The binder covers a surface of bacterial ferrous iron transport protein A made of strands, their adjoining loops and a few helical residues, where nonpolar patches lie among charged side chains. All structures and outcomes described here are computed, and none is measured.

Target sequence: MPTLRDLDPGDRGTVTGYVADDPPGRLLEMGLLPGTLVEVVRRAPLGDPIDLKIRGFHLSIRKHEAAAILVERVPAS

Starting binder, 90 residues: GPPEEEVELNGKTYKGVVLIDDAPDDIDEDYSEKELKKIAKAQRKWLEKVFKDMKKEKEYKDYELVLEFGKGKDKKDYFKAVILAVLKKQ

Here is the predicted structure of the unmutated complex.
């Protein structure tokens, strides 16, 4: 199962769940919920933070946080 | 939008969206100060690009980018006070 960390800049995915089945509350508060469409916009040097776009706004997360989020890849439009 | 937080930087309190608040996951304690400065500079430029894209949205038009990089004296602490707050103008 791919995680959000596996997506490259320009890729999109729909959140399907979490690796541990007990997601950190921070991810939930930021709106990274199952069913959410997420676009990876860019990665910083050393690979994190990762700039995400969801529901029209940007979030930044760490690589280890992205690795905890399961996604289903969405074809590029 | 994302939840806003209050953050204290250099004795000033800011309220906004925090983009990052810690060093990259892969920062090794063996990095020299010169290497840490290069990484911090590159991450500052990267954050400026993120902020430029955020400002394209009407919601963030009056926000400003506040960065705290490279304030520590100890090599291991160089990124520990890296906090980003994007302030909403009242």
């Amino acid at each position: 199962m791919p995680t959000l960390r596996d997506l490259d800049p320009g890729d999109r995915g729909t959140v399907t769940g979490y690796v541990a089945d007990d997601p950190p509350g921070r991810l939930l508060e930021m709106g990274l919920l199952p069913g959410t469409l997420v676009e990876v916009v860019r990665r910083a040097p050393l690979g994190d933070p990762i700039d995400l776009k969801i529901r029209g706004f940007h979030l930044s997360i760490r690589k280890h946080e992205a690795a905890a989020i399961l996604v289903e890849r969405v074809p590029a439009s | 939008g994302p939840p806003e937080e209050e953050v204290e930087l250099n004795g000033k309190t800011y309220k906004g969206v925090v983009l990052i608040d810690d060093a990259p996951d892969d920062i090794d304690e063996d990095y020299s100060e010169k290497e840490l400065k290069k990484i911090a500079k590159a991450q500052r430029k990267w954050l400026e690009k993120v902020f430029k894209d955020m400002k394209k949205e009407k919601e963030y038009k009056d926000y400003e980018l506040v960065l705290e990089f490279g304030k520590g004296k100890d090599k291991k602490d160089y990124f520990k006070a890296v906090i980003l707050a994007v302030l909403k103008k009242q």

Initially, the binder's second strand and the following loop run past target Ser60 and Arg62, while its first helix lays Trp46 across the target's Arg42 to Asp51 stretch. Each variant edits the best design so far.

What is the verdict on p.Glu57Gln/p.Tyr60Ser? Strongly detrimental, by prediction. Beforehand, binder loop residue Glu57 only grazes target Lys53 and Gly56, and binder Tyr60 grazes target Phe57. The variant cannot be placed reliably, a loss these faint contacts do not explain.

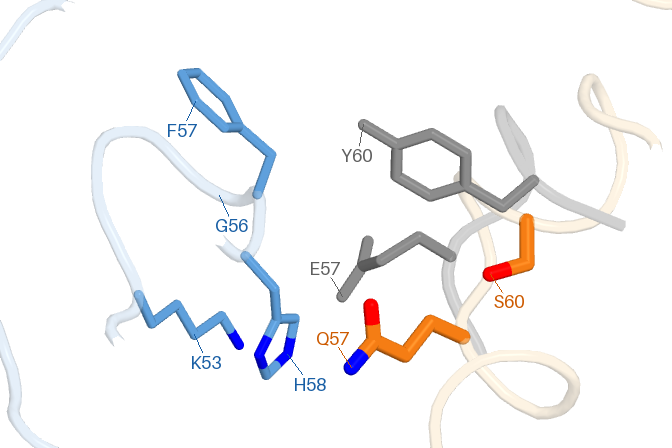
The p.Glu57Gln/p.Tyr60Ser variant is laid onto the earlier pose, with old side chains gray, new ones orange, and target Lys53, Gly56, Phe57 and His58 blue. The close-ups each come from a single predicted structure, whose polar contacts are dashed; the discussion ignores those that don't recur across predictions.

Is binding predicted to be better with p.Ala81Gly? Yes, better, and the edit is kept. Neither residue at this fourth-strand position steadily touches the target, so the effect is probably indirect. The pose shifts: binder Leu19 gains a backbone-to-backbone hydrogen bond with target Ser60, binder Ile20 moves from target Pro49 to Asp51 and Ser60, and binder Asp25 loses contacts with target Asp48.

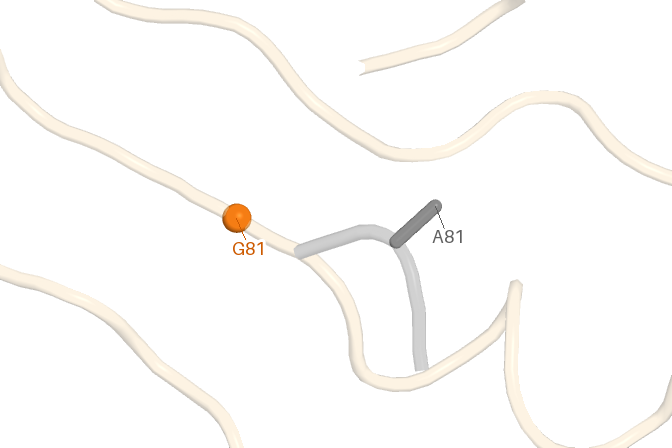
The p.Ala81Gly site is shown with the old binder laid onto the new pose and no target residue near enough to draw.

What would you expect from p.Val17Arg/p.Ala42Ile? Expect much weaker binding. Binder Val17, in the second strand, brushes target Phe57, and binder Ala42, in the first helix, brushes target Pro45. With both enlarged, no dependable pose emerges. Added bulk or charge may be responsible.

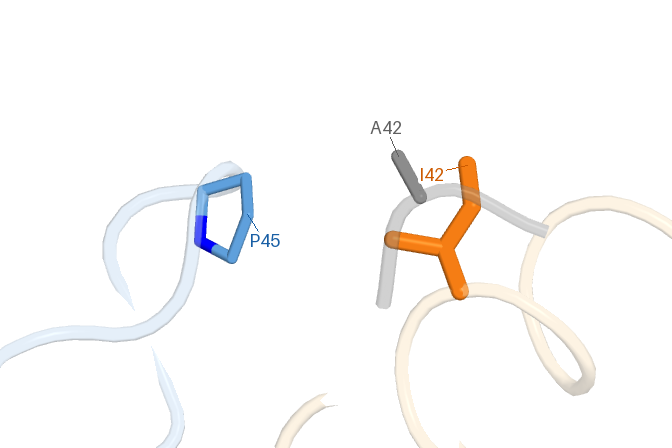
The p.Ala42Ile edit appears beside target Pro45.

Is the interaction likely to be reinforced by p.Ile20Phe/p.Asp26Asn? No, it is predicted to be badly undermined. Binder Ile20 rests on target Asp51 and Ser60, and binder Asp26 forms a salt bridge with target Lys63. The variant's placement is uncertain; the ring may crowd the strand, or the lost charge may matter.

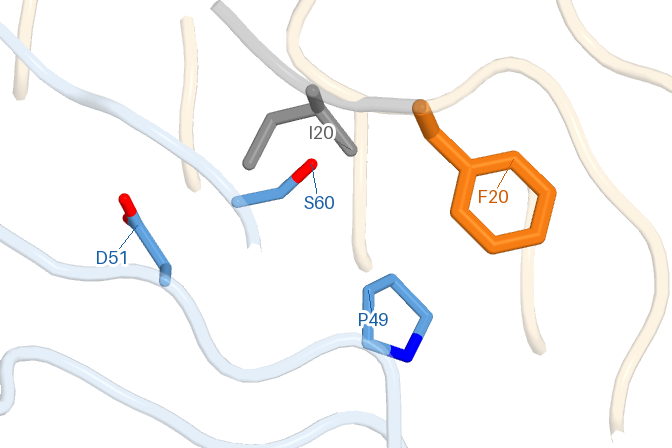
The p.Ile20Phe edit is overlaid on the earlier pose near target Pro49, Asp51 and Ser60.

What is the verdict on p.Ala23Ser/p.Glu57Gln? A large predicted loss, with no trustworthy pose. Binder Ala23 has a backbone hydrogen bond with target Arg62, while binder Glu57 by now forms a salt bridge with target Lys53 and a hydrogen bond with His58. Neutral glutamine cannot keep that bridge, a plausible but unisolated cause.

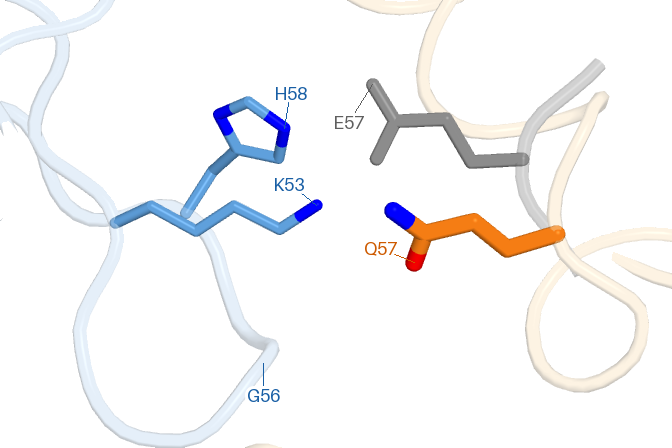
The p.Glu57Gln edit is overlaid on the earlier pose near target Lys53, Gly56 and His58.

Does modelled binding improve with p.Asp21Leu/p.Pro24Ile? No, it is far worse. Binder Asp21 makes a backbone hydrogen bond with target Ser60 and a salt bridge with Arg62; binder Pro24 leans on target Leu46. The edits remove a charge and a loop-stiffening ring, and either might explain why the variant finds no clear seat.

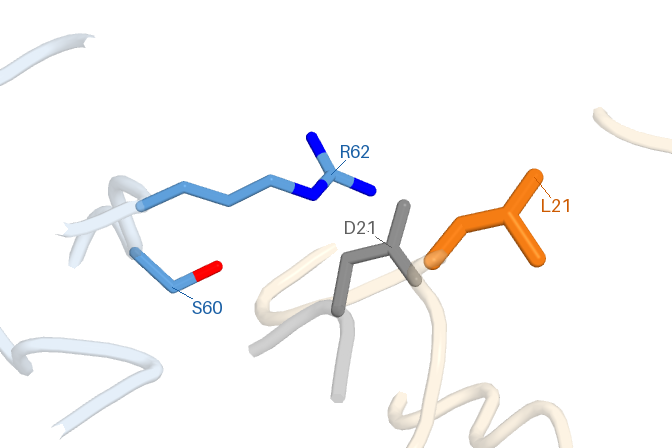
The p.Asp21Leu edit is set on the earlier pose beside target Ser60 and Arg62.

What should you expect from p.Asp26Gln/p.Glu57Leu? Expect far weaker binding. Binder Asp26 and Glu57 pair with target Lys63 and Lys53, respectively. Neither replacement can form a salt bridge, and the pose becomes unreliable, suggesting that at least one acid matters.

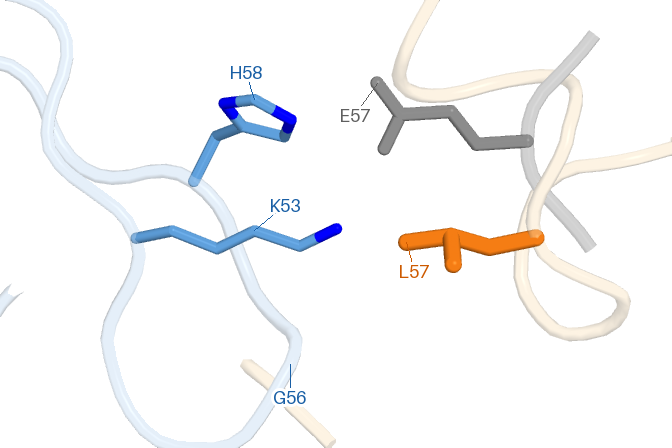
The p.Glu57Leu edit is set on the earlier pose beside target Lys53, Gly56 and His58.

Is p.Ile20Leu/p.Ile27Lys likely to reinforce the interaction? No, the prediction is a severe weakening, with no convincing placement. Leucine changes the branching where binder Ile20 meets target Asp51 and Ser60. Lysine puts a charge where binder loop residue Ile27 meets nonpolar target Leu46. Either could spoil the fit.

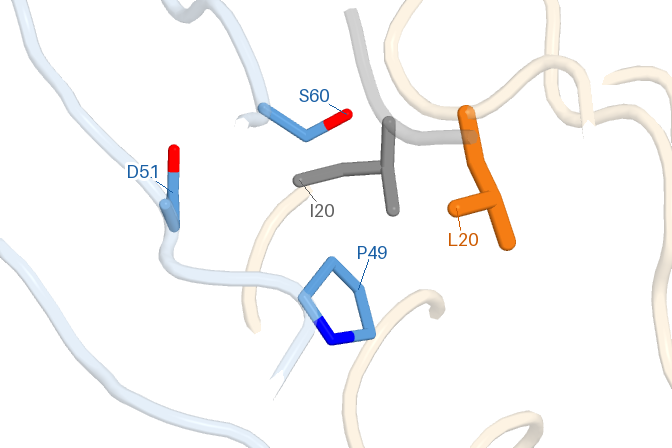
The p.Ile20Leu edit is laid onto the earlier pose by target Pro49, Asp51 and Ser60.

What is the verdict on p.Glu59Arg/p.Tyr60Phe? Highly detrimental, as computed. Binder Glu59 lies against target Gly56, and binder Tyr60 against target Phe57 and His58, hydrogen bonding to the latter's backbone. The variant has no reliable pose, perhaps because of the reversed charge or the missing hydroxyl.

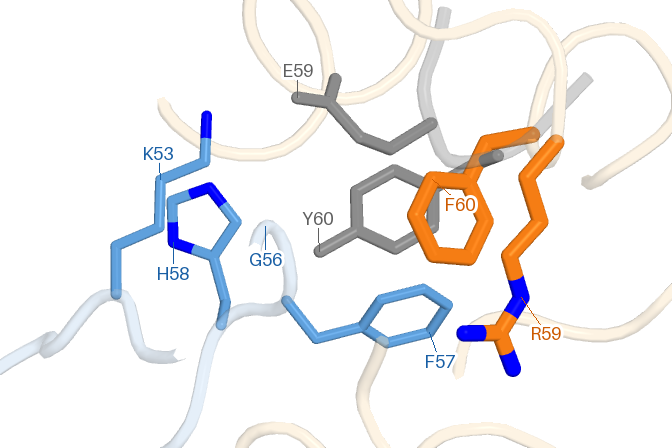
The p.Glu59Arg/p.Tyr60Phe edits are laid onto the earlier pose by target Lys53, Gly56, Phe57 and His58.

Does the binder hold on better with p.Asp22Gln/p.Val50Ile? No, predicted binding is far worse. Binder Asp22 contacts target Pro49, and binder Val50, in the first helix, contacts target Arg42. The new arrangement is too uncertain to show why these modest changes cost so much.

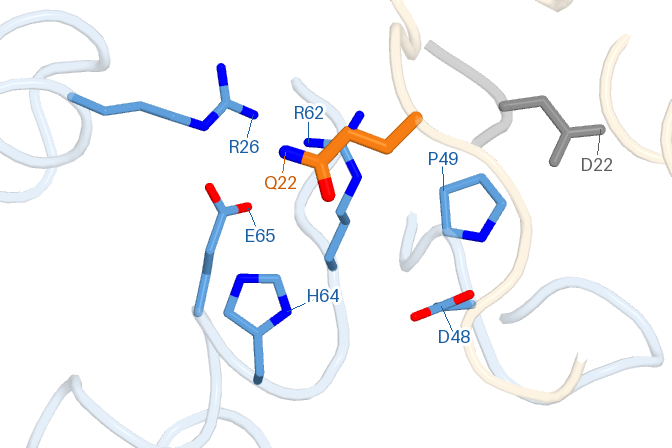
The p.Asp22Gln edit is overlaid on the earlier pose, with target residues including Asp48, Pro49 and Arg62.

What would you expect if p.Ala42Gly were applied? Expect much weaker binding. The light touch on target Pro45 disappears and the pose shifts. Binder Leu19 and Asp21 lose backbone hydrogen bonds with target Ser60, while binder Ile20 trades target Asp51 for Pro49 and Arg62. Glycine, being flexible and lacking a side chain, may loosen the helix and unsettle the strand.

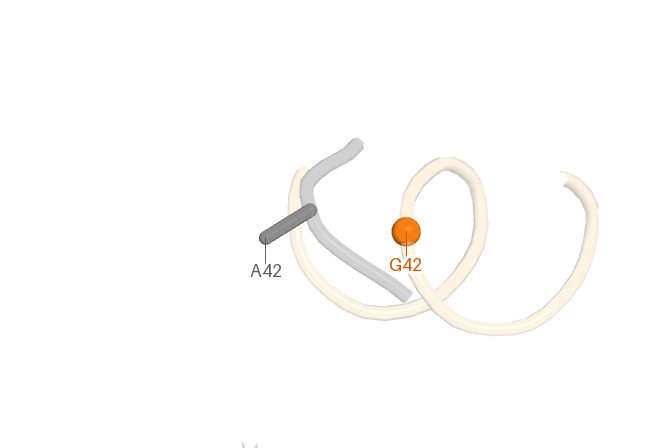
The p.Ala42Gly site is shown with no target residue close enough to draw.

Is the interaction likely to be strengthened by p.Ala23Asp/p.Val66Lys? Yes, according to the prediction, and both edits carry forward. Binder Asp23 retains the backbone hydrogen bond with target Arg62 and adds a salt bridge to it, although binder Asp26 loses its bridge to target Lys63. Binder position 66, in the third strand, has no lasting target contact before or after. The new charge pair is a plausible contributor, but neither edit is tested alone.

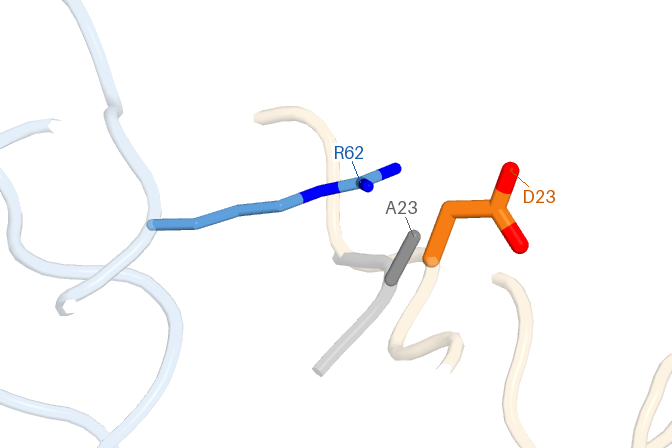
The p.Ala23Asp edit appears beside target Arg62.

What is the verdict on p.Asp22His? Detrimental to predicted binding. Histidine sits against target Pro49, as aspartate does. Binder Pro3 and Glu5 gain contact with target Met30, but binder Leu19 and Ile20 lose their packing against target His58 and Ser60, respectively, and binder Gln43 loses a hydrogen bond to the target's Leu46 backbone. The rigid ring may disturb its neighbours.

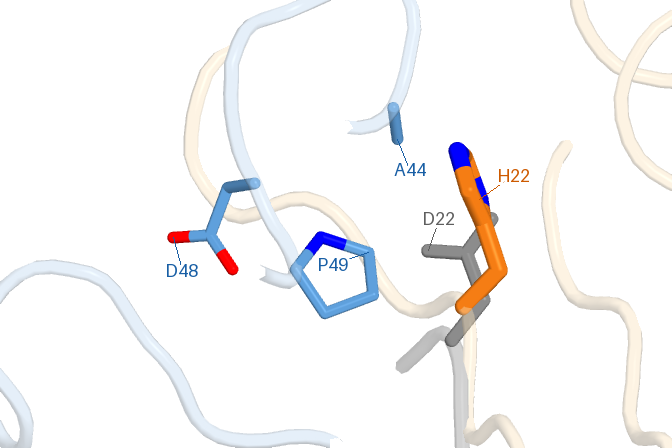
The p.Asp22His edit appears with target Ala44, Asp48 and Pro49.

Is computed binding better with p.Asp22Met/p.Ala42Val? Yes, better, and both edits stay. Binder Met22 and Val42 keep their predecessors' contacts with target Pro49 and Pro45, respectively. Nonpolar side chains plausibly suit these proline rings, though the credit cannot be divided. Binder Phe79 gains contact with target Leu46. Binder Pro3 and Glu5 reach target Met30, but they do so in the histidine variant too, so that alone is not enough.

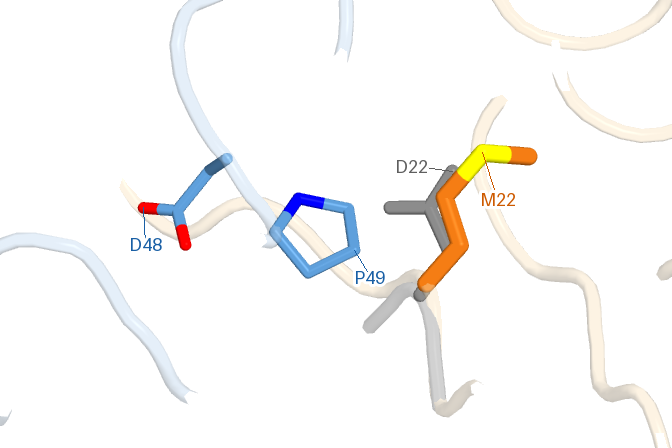
The p.Asp22Met edit appears with target Asp48 and Pro49.

What would you expect of p.Pro2Lys/p.Trp46Phe? Expect far weaker binding. Binder Lys2 still touches target Phe57, but binder Pro3 and Glu5 leave target Met30, and Glu5 loses its salt bridge with target Arg26. Binder Phe46 covers target Arg42 through Pro45, yet, being smaller and without a ring NH, misses Pro49 and the hydrogen bond to the Arg43 backbone. Either edit could be responsible, and a new bridge from binder Asp53 to target Arg42 does not compensate.

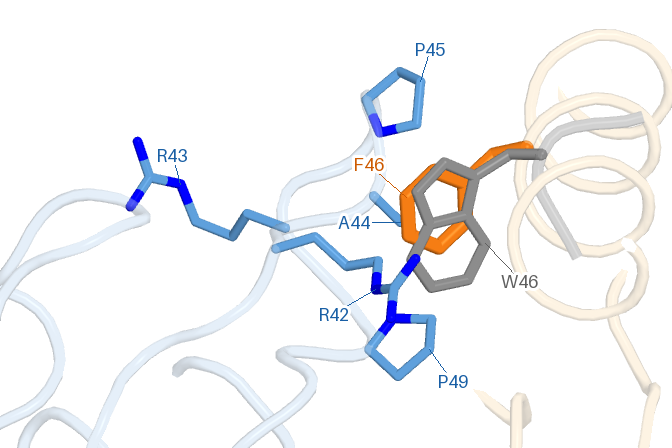
The p.Trp46Phe edit appears with target Arg42, Arg43, Ala44, Pro45 and Pro49.

Is p.Ile27Met/p.Met54Asn likely to reinforce the interaction? No, it is predicted to undermine it greatly. Binder Ile27 now only skims target Leu46, while binder Met54, in the first helix, rests on target His58. Short, polar asparagine might forfeit that packing, but without a credible pose the cause remains open.

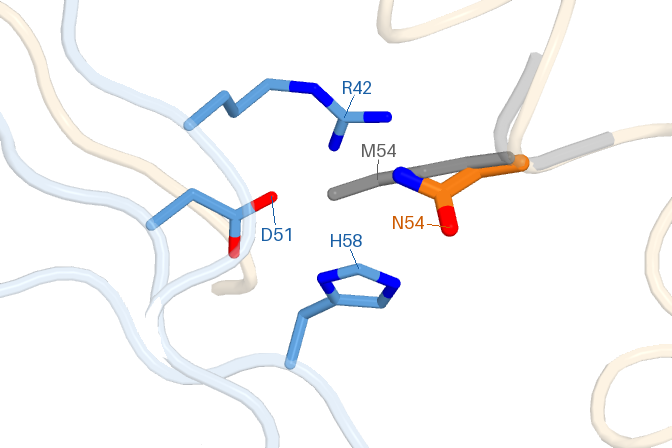
The p.Met54Asn edit is set on the earlier pose near target Arg42, Asp51 and His58.

The best design overall carries p.Asp22Met/p.Ala23Asp/p.Ala42Val/p.Val66Lys/p.Ala81Gly and is predicted to bind far better than the start.

Final sequence: GPPEEEVELNGKTYKGVVLIDMDPDDIDEDYSEKELKKIAKVQRKWLEKVFKDMKKEKEYKDYELKLEFGKGKDKKDYFKGVILAVLKKQ

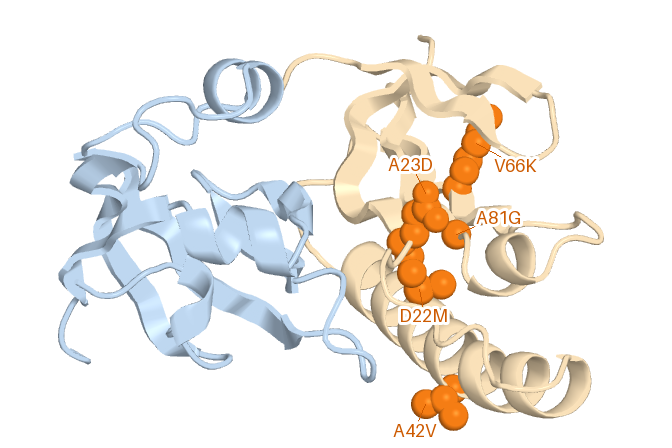
The whole final complex shows the target in pale blue and the binder in pale orange, with side chains that differ from the start as orange spheres.

The predictions favor a binder whose second strand hydrogen bonds to target Ser60 through Leu19 and Asp21, with Ile20 packed between them, an arrangement that binder Gly81 seems to help indirectly. They favor nonpolar cover for the target's loop: binder Met22 on target Pro49, Val42 on target Pro45, and Ile39 and Phe79 on target Leu46, with binder Trp46 supplying both a broad ring and a hydrogen bond. They also favor acids facing positive charges, notably binder Asp23 at target Arg62 and binder Glu57 at target Lys53, with binder Met54 and Tyr60 against target His58.

On the binder, the clearest things to avoid are glycine at 42 and histidine at 22. Paired edits also argue, less firmly, against neutralizing Asp21, Asp26 or Glu57, reshaping Ile20, or replacing Trp46 or Tyr60.